User: The target is the RNA polymerase alpha subunit from Bacteroidota, possibly just one domain: MPATKTTARTCKKGHRYYKSSTCPVCPVCAAEEQPEEEILAVLSAPARRALQNAGITTVQQLASWSKKDLLQLHGLGPSSIPKLEAVLKKQNLKLK

The starting minibinder is: SNALLAEIRDLQEWVLQNVGDFEYQFRDNERAARTEPEYREMAREWIARNKGMLERYRAIATAAPRRMSLAEMRAFRAELDAMLAAEQQ

A model of the two together, with the target as the first chain:
């Protein structure tokens, strides 16, 4: 167990965890929801806006797109494709 | 009128943001055409298809609505509306 001043917490989904800060975020839930944050972290700002404007927010949605169709999105260029493929590969997915 | 001018400037600012993202995409395709064998032909085709639109965006971004007559402002507003409608295809 961590040192003194840690408290046990239970999130809305029933995950139990320990934090020494007042941060309200459950680390288990955050890890389970990482695909969107990971996608956003690897892209340039124009490419992030391109995905957001197209409504692509999850790894499964991204996997439903082809490389050719993604490259037509306003702001998304060829340099983004290897980055997106790497994100998908971590989830055993690939572009359409 | 001041209201029409304000509306045009808001739409023009929105176009300007789109120009920046489009220019980034254009430069990235130019890089890919030079340096990425896998993307070379696709990038060249994309550039050829989109050069005219880039020029159109730039012309809109540099227009000076404050110097336009009322008739010119109405025509410019219609052009901005057409650009926005085309984005939905």
């Amino acid at each position: 167990m961590p040192a003194t001043k840690t408290t046990a917490r239970t999130c809305k989904k029933g995950h139990r965890y320990y934090k020494s800060s007042t941060c309200p975020v459950c680390p288990v839930c955050a890890a389970e929801e990482q695909p969107e944050e990971e996608i956003l972290a690897v892209l340039s700002a124009p490419a992030r806006r391109a995905l957001q404007n197209a409504g692509i927010t999850t790894v499964q949605q991204l996997a439903s797109w082809s490389k050719k169709d993604l490259l037509q999105l306003h702001g998304l260029g060829p340099s983004s494709i290897p980055k997106l493929e790497a994100v998908l590969k971590k989830q055993n997915l690939k572009l359409k | 009128s001041n209201a029409l001018l304000a509306e045009i400037r808001d739409l023009q600012e929105w176009v300007l943001q789109n120009v920046g993202d489009f220019e980034y995409q254009f430069r990235d395709n130019e890089r890919a055409a030079r340096t990425e064998p896998e993307y070379r032909e696709m990038a060249r085709e994309w550039i050829a298809r989109n050069k005219g639109m880039l020029e159109r965006y730039r012309a809109i971004a540099t227009a000076a609505p404050r110097r336009m007559s009322l008739a010119e402002m109405r025509a410019f507003r219609a052009e901005l509306d057409a650009m926005l409608a085309a984005e939905q295809q």

Where do they meet?

Model: The binder's first helix lies against the target's Leu73 to Gly77 loop and the following helix, which begins with Pro78 and Ser79. It also reaches target Ser44, Pro46 and Arg49, while the binder's second helix meets target Lys67 and Leu71. All structures and outcomes here are computed predictions, with no binding measurements behind them.

User: In which direction do the binder substitutions D28N, Y39H and E87K push binding?

Model: Sharply downward, by prediction. Originally, Asp28 hydrogen-bonds to target Ser79, Tyr39 rests against target Lys67, Leu71 and Pro78, and Glu87 only grazes target His74. The variant cannot be placed reliably, so its contacts are unknown. The start remains the running best.

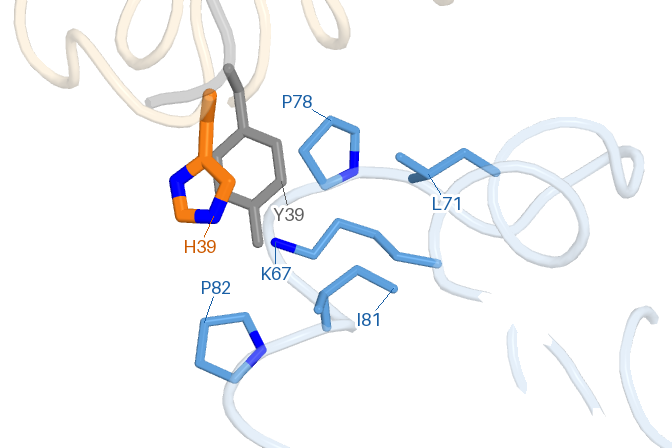
Y39H near target Lys67, Leu71 and Pro78, with the old side chain gray, the new one orange and target residues blue. Each close-up shows one of several predicted models, with close polar atoms joined by dashes; a bond that most other predictions lack is treated as absent in the text.

User: In what direction, if any, would N18W, F22R and N29Y move binding?

Model: Upward, in the prediction, and all three carry forward. Trp18 keeps its backbone hydrogen bond to target His74 and adds packing there, while Arg22 lies against that histidine as Phe22 does. Tyr29 retains contact with target Pro78 and adds a hydrogen bond to the target's Leu71 backbone. The added reach of the two rings may outweigh losses elsewhere, including binder Gln25's bond to that backbone.

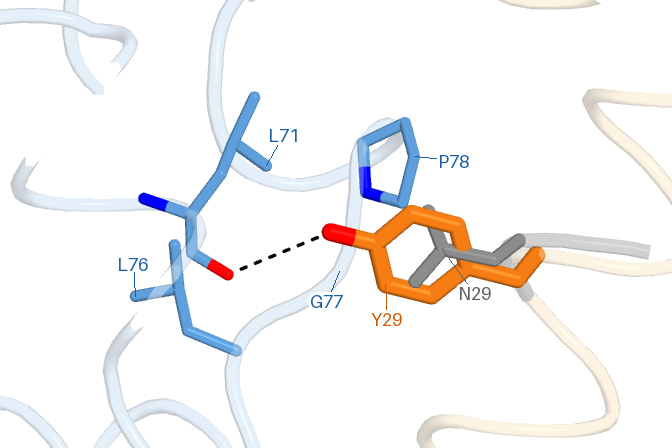
N29Y beside target Leu71 and Pro78.

User: Is the Q17F, D21M, Y39E variant stronger or weaker than the running best?

Model: It is predicted to be much weaker, with no dependable placement. Methionine cannot form Asp21's salt bridge to target Arg49, which Gln17 also touches, and glutamate removes Tyr39's ring from target Lys67 and Pro78. Either loss could matter.

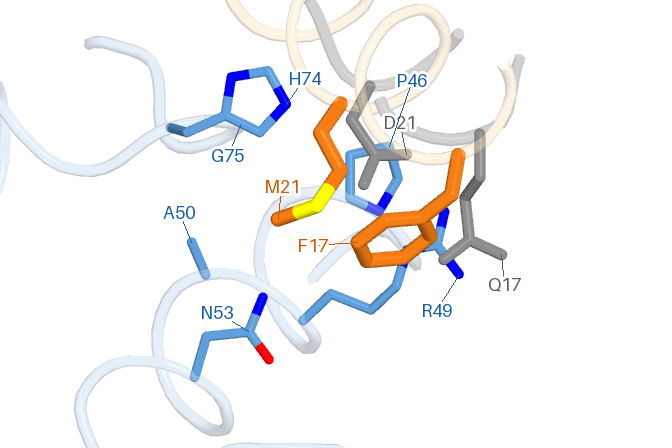
D21M and Q17F overlaid on the earlier pose, near target Pro46 and Arg49.

User: Do Q17W, D28S and Y39D make this a better binder?

Model: No, a far worse one by prediction, and its position is uncertain. Tryptophan adds bulk where Gln17 meets target Arg49, serine removes Asp28's charge beside target Ser79, and aspartate lacks Tyr39's broad packing surface. Their effects cannot be separated.

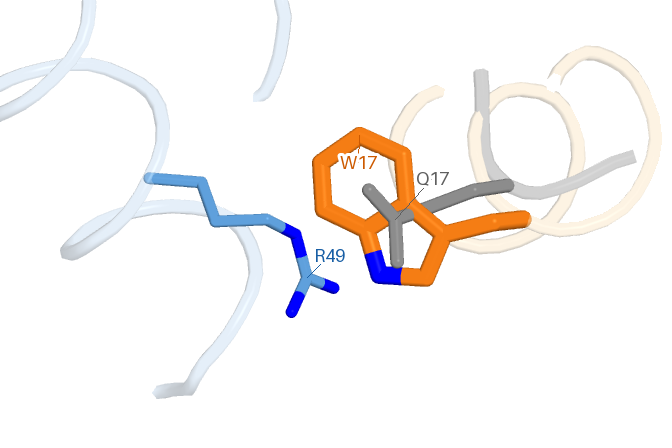
Q17W overlaid on the earlier pose, beside target Arg49.

User: Which way do W18S, Q25S and R31L push binding?

Model: Steeply downward, as modelled. Ser18 hardly reaches target His74. Gln25 hydrogen-bonds to the target backbone at Leu73, Gly75 and Leu76, whereas Ser25 keeps only the last two bonds and loses the packing. Leu31 gives up only marginal contacts, so the serines may simply be too short for this loop.

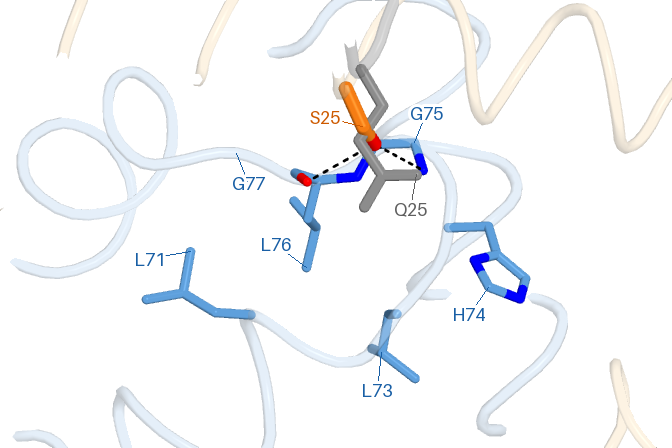
Q25S beside target Leu73, Gly75 and Leu76.

User: How, if at all, would W18F, Q25L and E38M move binding?

Model: Predicted binding falls steeply, and the binder shifts. Leu25 still touches target Gly75 and Leu76 but has no amide to hydrogen-bond with them. Phe18 loses hold of target His74, and uncharged Met38 forfeits the salt bridge to target Lys67. Hydrophobic surface seems a poor exchange for these polar contacts.

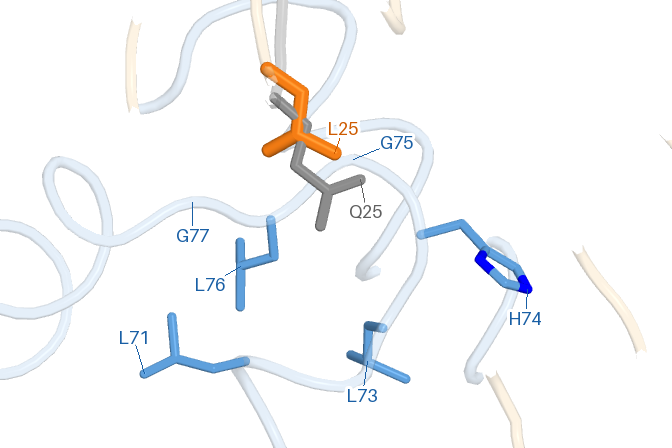
Q25L beside target Leu73, Gly75 and Leu76.

User: Is the Y29T, A32Q, E38P variant stronger or weaker?

Model: Much weaker in the prediction, and it sits differently. Thr29 keeps contact with target Pro78 but loses the bond to target Leu71. Pro38 drops the salt bridge and may disturb its own helix. Gln32 adds a hydrogen bond to the target's Pro78 backbone, apparently too little to compensate.

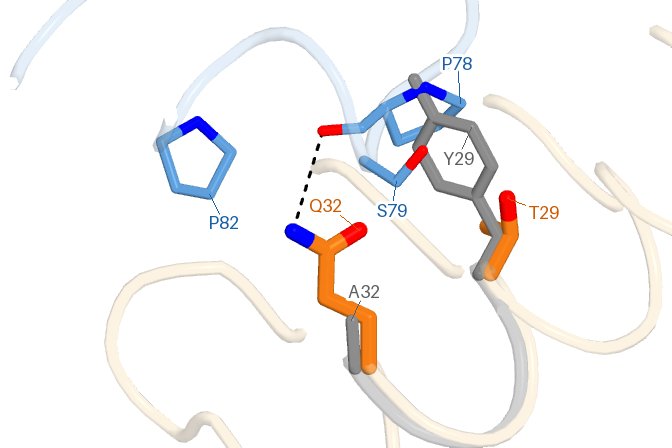
Y29T and A32Q near target Pro78 and Ser79, with the old binder overlaid on the new pose.

User: Do Q25I, D28E and R31E improve the binder?

Model: No, it is predicted to be far worse, and no trustworthy arrangement emerges. Isoleucine cannot supply Gln25's hydrogen bonds to the target loop. Glu28 keeps the charge but may be too long to fit at target Ser79, while Glu31 reverses a charge nearby.

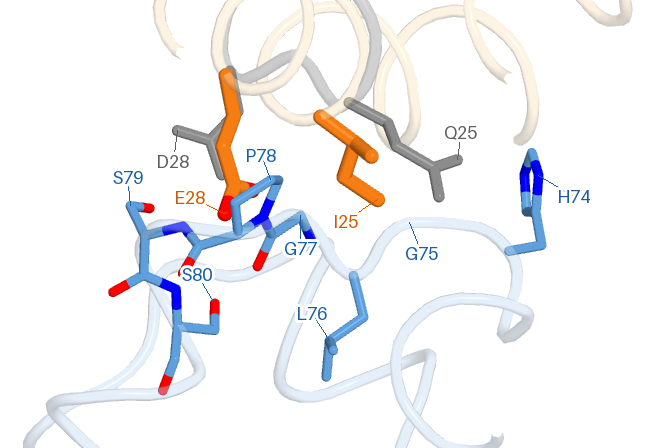
D28E and Q25I overlaid on the earlier pose, near target Gly75, Leu76 and Ser79.

User: In which direction do W46M, R66S and E87Q push binding?

Model: Upward, as computed, making this the running best. None of these positions touches the target consistently, before or after. Elsewhere, binder Tyr24 gains a hydrogen bond to target Ser79 and binder Tyr39 gains one to target Lys67, while binder Asp21 loses contact with target His74. The effect may be indirect; the contacts do not reveal its cause.

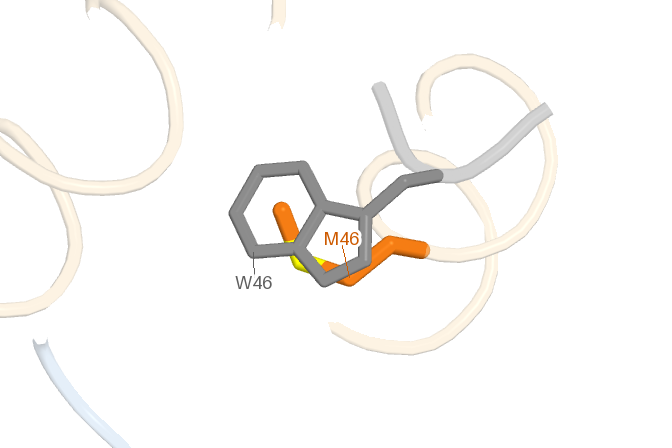
W46M, with no target residue close enough to draw.

User: In what direction, if any, would W18N, D21N and M42I move binding?

Model: Far downward, by prediction, with no reliable placement. Asn21 resembles aspartate in shape but lacks the charge to pair with target Arg49. This round also removes Trp18's ring from target His74 and replaces Met42 against target Leu71, so charge is only one candidate explanation.

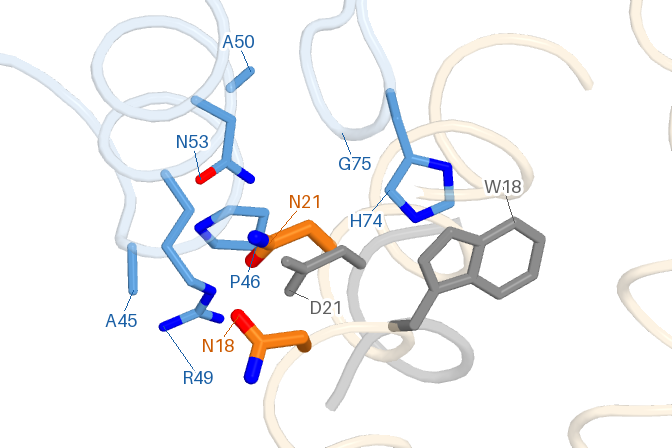
D21N and W18N overlaid on the earlier pose, near target Arg49 and His74.

User: Is the W18R, Y29W, A78R variant stronger or weaker than the running best?

Model: Neither; it is predicted to be about on par and is not carried forward. Arg18 preserves Trp18's contacts with target His74 and adds a hydrogen bond. Trp29 covers target Leu71 and Pro78 without tyrosine's hydrogen bond, and binder Tyr24 loses its bond to target Ser79. Binder position 78 stays off the interface. Gains and losses may cancel.

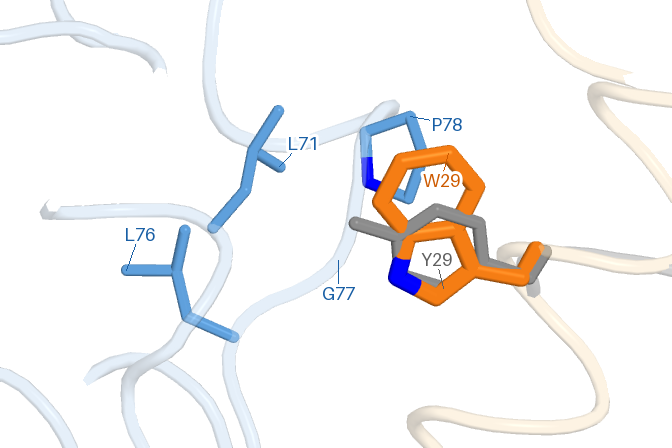
Y29W near target Leu71 and Pro78, with the old binder overlaid on the new pose.

User: Do R22N, Y24N and Y29N make a better binder?

Model: No, a much worse one as modelled, in a shifted position. The asparagines still touch target His74, Pro46 and Pro78, respectively, but these positions lose their hydrogen bonds to target His74, Ser44, Ser79 and Leu71. Polarity without reach appears insufficient.

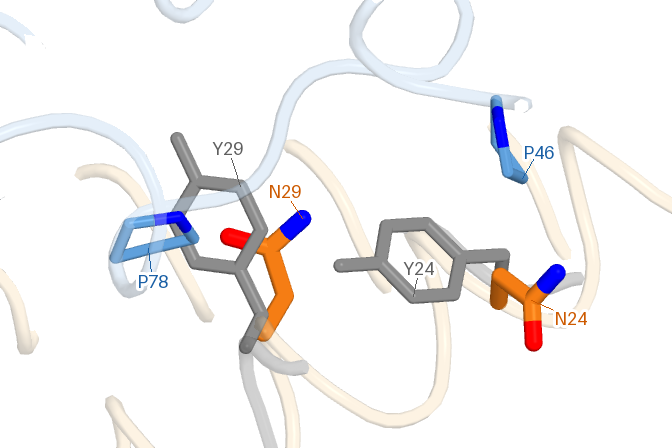
Y24N and Y29N near target Pro46 and Pro78, with the old binder overlaid on the new pose.

User: Which way do Q17W, Y24M and Y29W push binding?

Model: Strongly downward, in the prediction. The binder shifts, position 17 trades target Arg49 for target Pro27, and binder Trp18 leaves target His74. Met24 retains only the contact with target Pro46. Trp29 packs as in the previous round, where it is tolerated, so suspicion falls more on the other two substitutions.

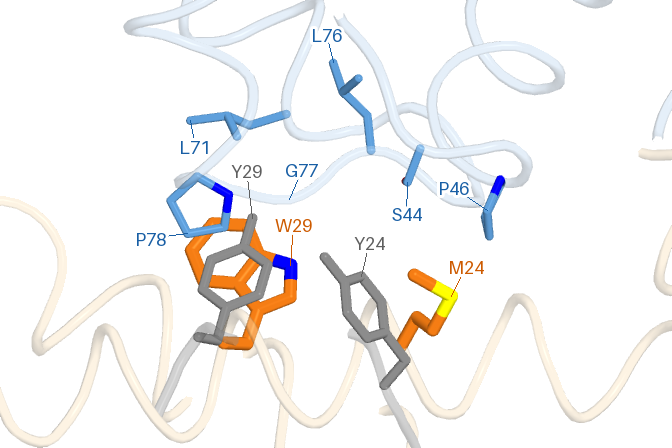
Y29W and Y24M near target Pro46, Leu71 and Pro78, with the old binder overlaid on the new pose.

User: How, if at all, would W18Y, Y24F and Y39L move binding?

Model: Predicted binding moves downward. Tyr18 adds a hydrogen bond to target His74, but Phe24, though still packed, lacks the hydroxyl that bonds to target Ser44 and Ser79. Leu39 keeps target Pro78 but loses target Lys67, whose salt bridge with binder Glu38 also disappears. Those polar losses plausibly explain the decline.

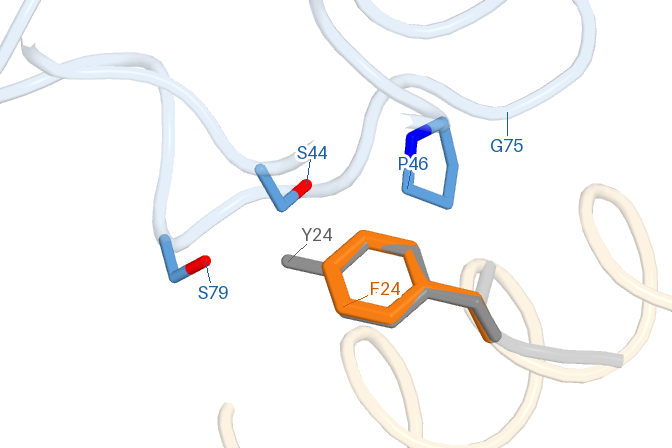
Y24F beside target Ser44, Pro46 and Ser79.

User: Is the W18N, R22H, Y29I variant stronger or weaker?

Model: Weaker, as computed. His22 preserves arginine's bonding and packing with target His74, but Asn18 only brushes that residue. Ile29 touches target Pro78 without reaching target Leu71, again suggesting that larger side chains suit positions 18 and 29.

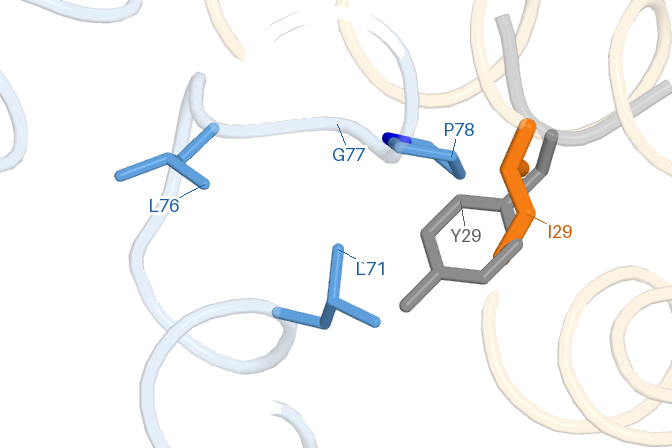
Y29I beside target Leu71 and Pro78.

User: Do D28L, Y29W and M42F improve the binder?

Model: No, the prediction is far worse, with no credible placement. Leucine cannot reproduce Asp28's hydrogen bonds to the side chain and backbone of target Ser79. Trp29 and Phe42 might also crowd each other around target Leu71, which both of their predecessors touch.

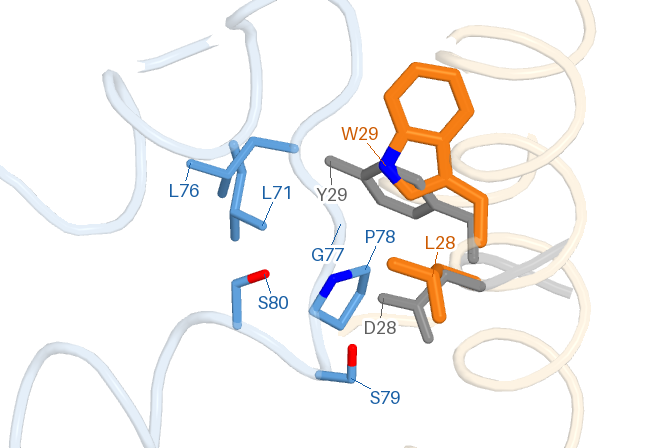
D28L and Y29W overlaid on the earlier pose, near target Leu71, Pro78 and Ser79.

User: Which design is best overall?

Model: The one carrying N18W, F22R, N29Y, W46M, R66S and E87Q, which has a confidently modelled interface and is predicted to bind better than the start: SNALLAEIRDLQEWVLQWVGDREYQFRDYERAARTEPEYREMAREMIARNKGMLERYRAIATAAPSRMSLAEMRAFRAELDAMLAAQQQ

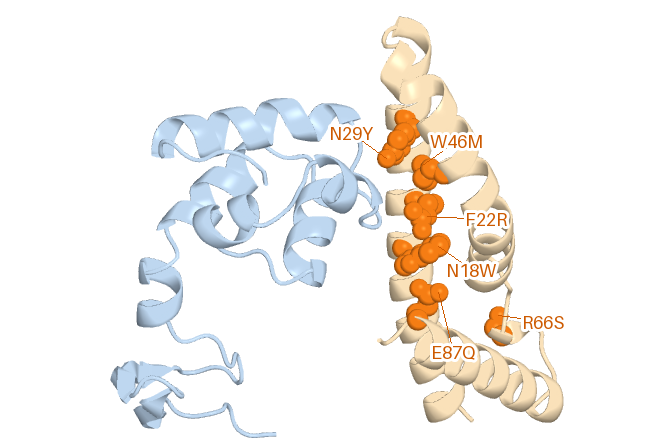
The final complex, with the target pale blue, the binder pale orange and side chains that differ from the start as orange spheres.

User: What does this target want from a binder?

Model: The predictions favor three polar anchors on the binder's first helix: Asp21 pairing with target Arg49, Gln25 bonding to the target loop's backbone, and Asp28 at target Ser79, where a short acidic side chain suits the start of a helix. Every variant replacing one fares far worse, although always alongside other substitutions.

Around them, the predictions favor large side chains at binder positions 18 and 22, such as tryptophan and arginine, against target His74. They also favor Tyr24 bridging target Ser44 and Ser79, and tyrosine or perhaps tryptophan at position 29 across target Leu71 and Pro78. On the binder's second helix, Glu38 and Tyr39 hold target Lys67, and Met42 rests on target Leu71. The changes to avoid appear to be neutralizing the interface acids, shrinking its aromatics and trading its hydrogen-bonding groups for purely hydrophobic ones.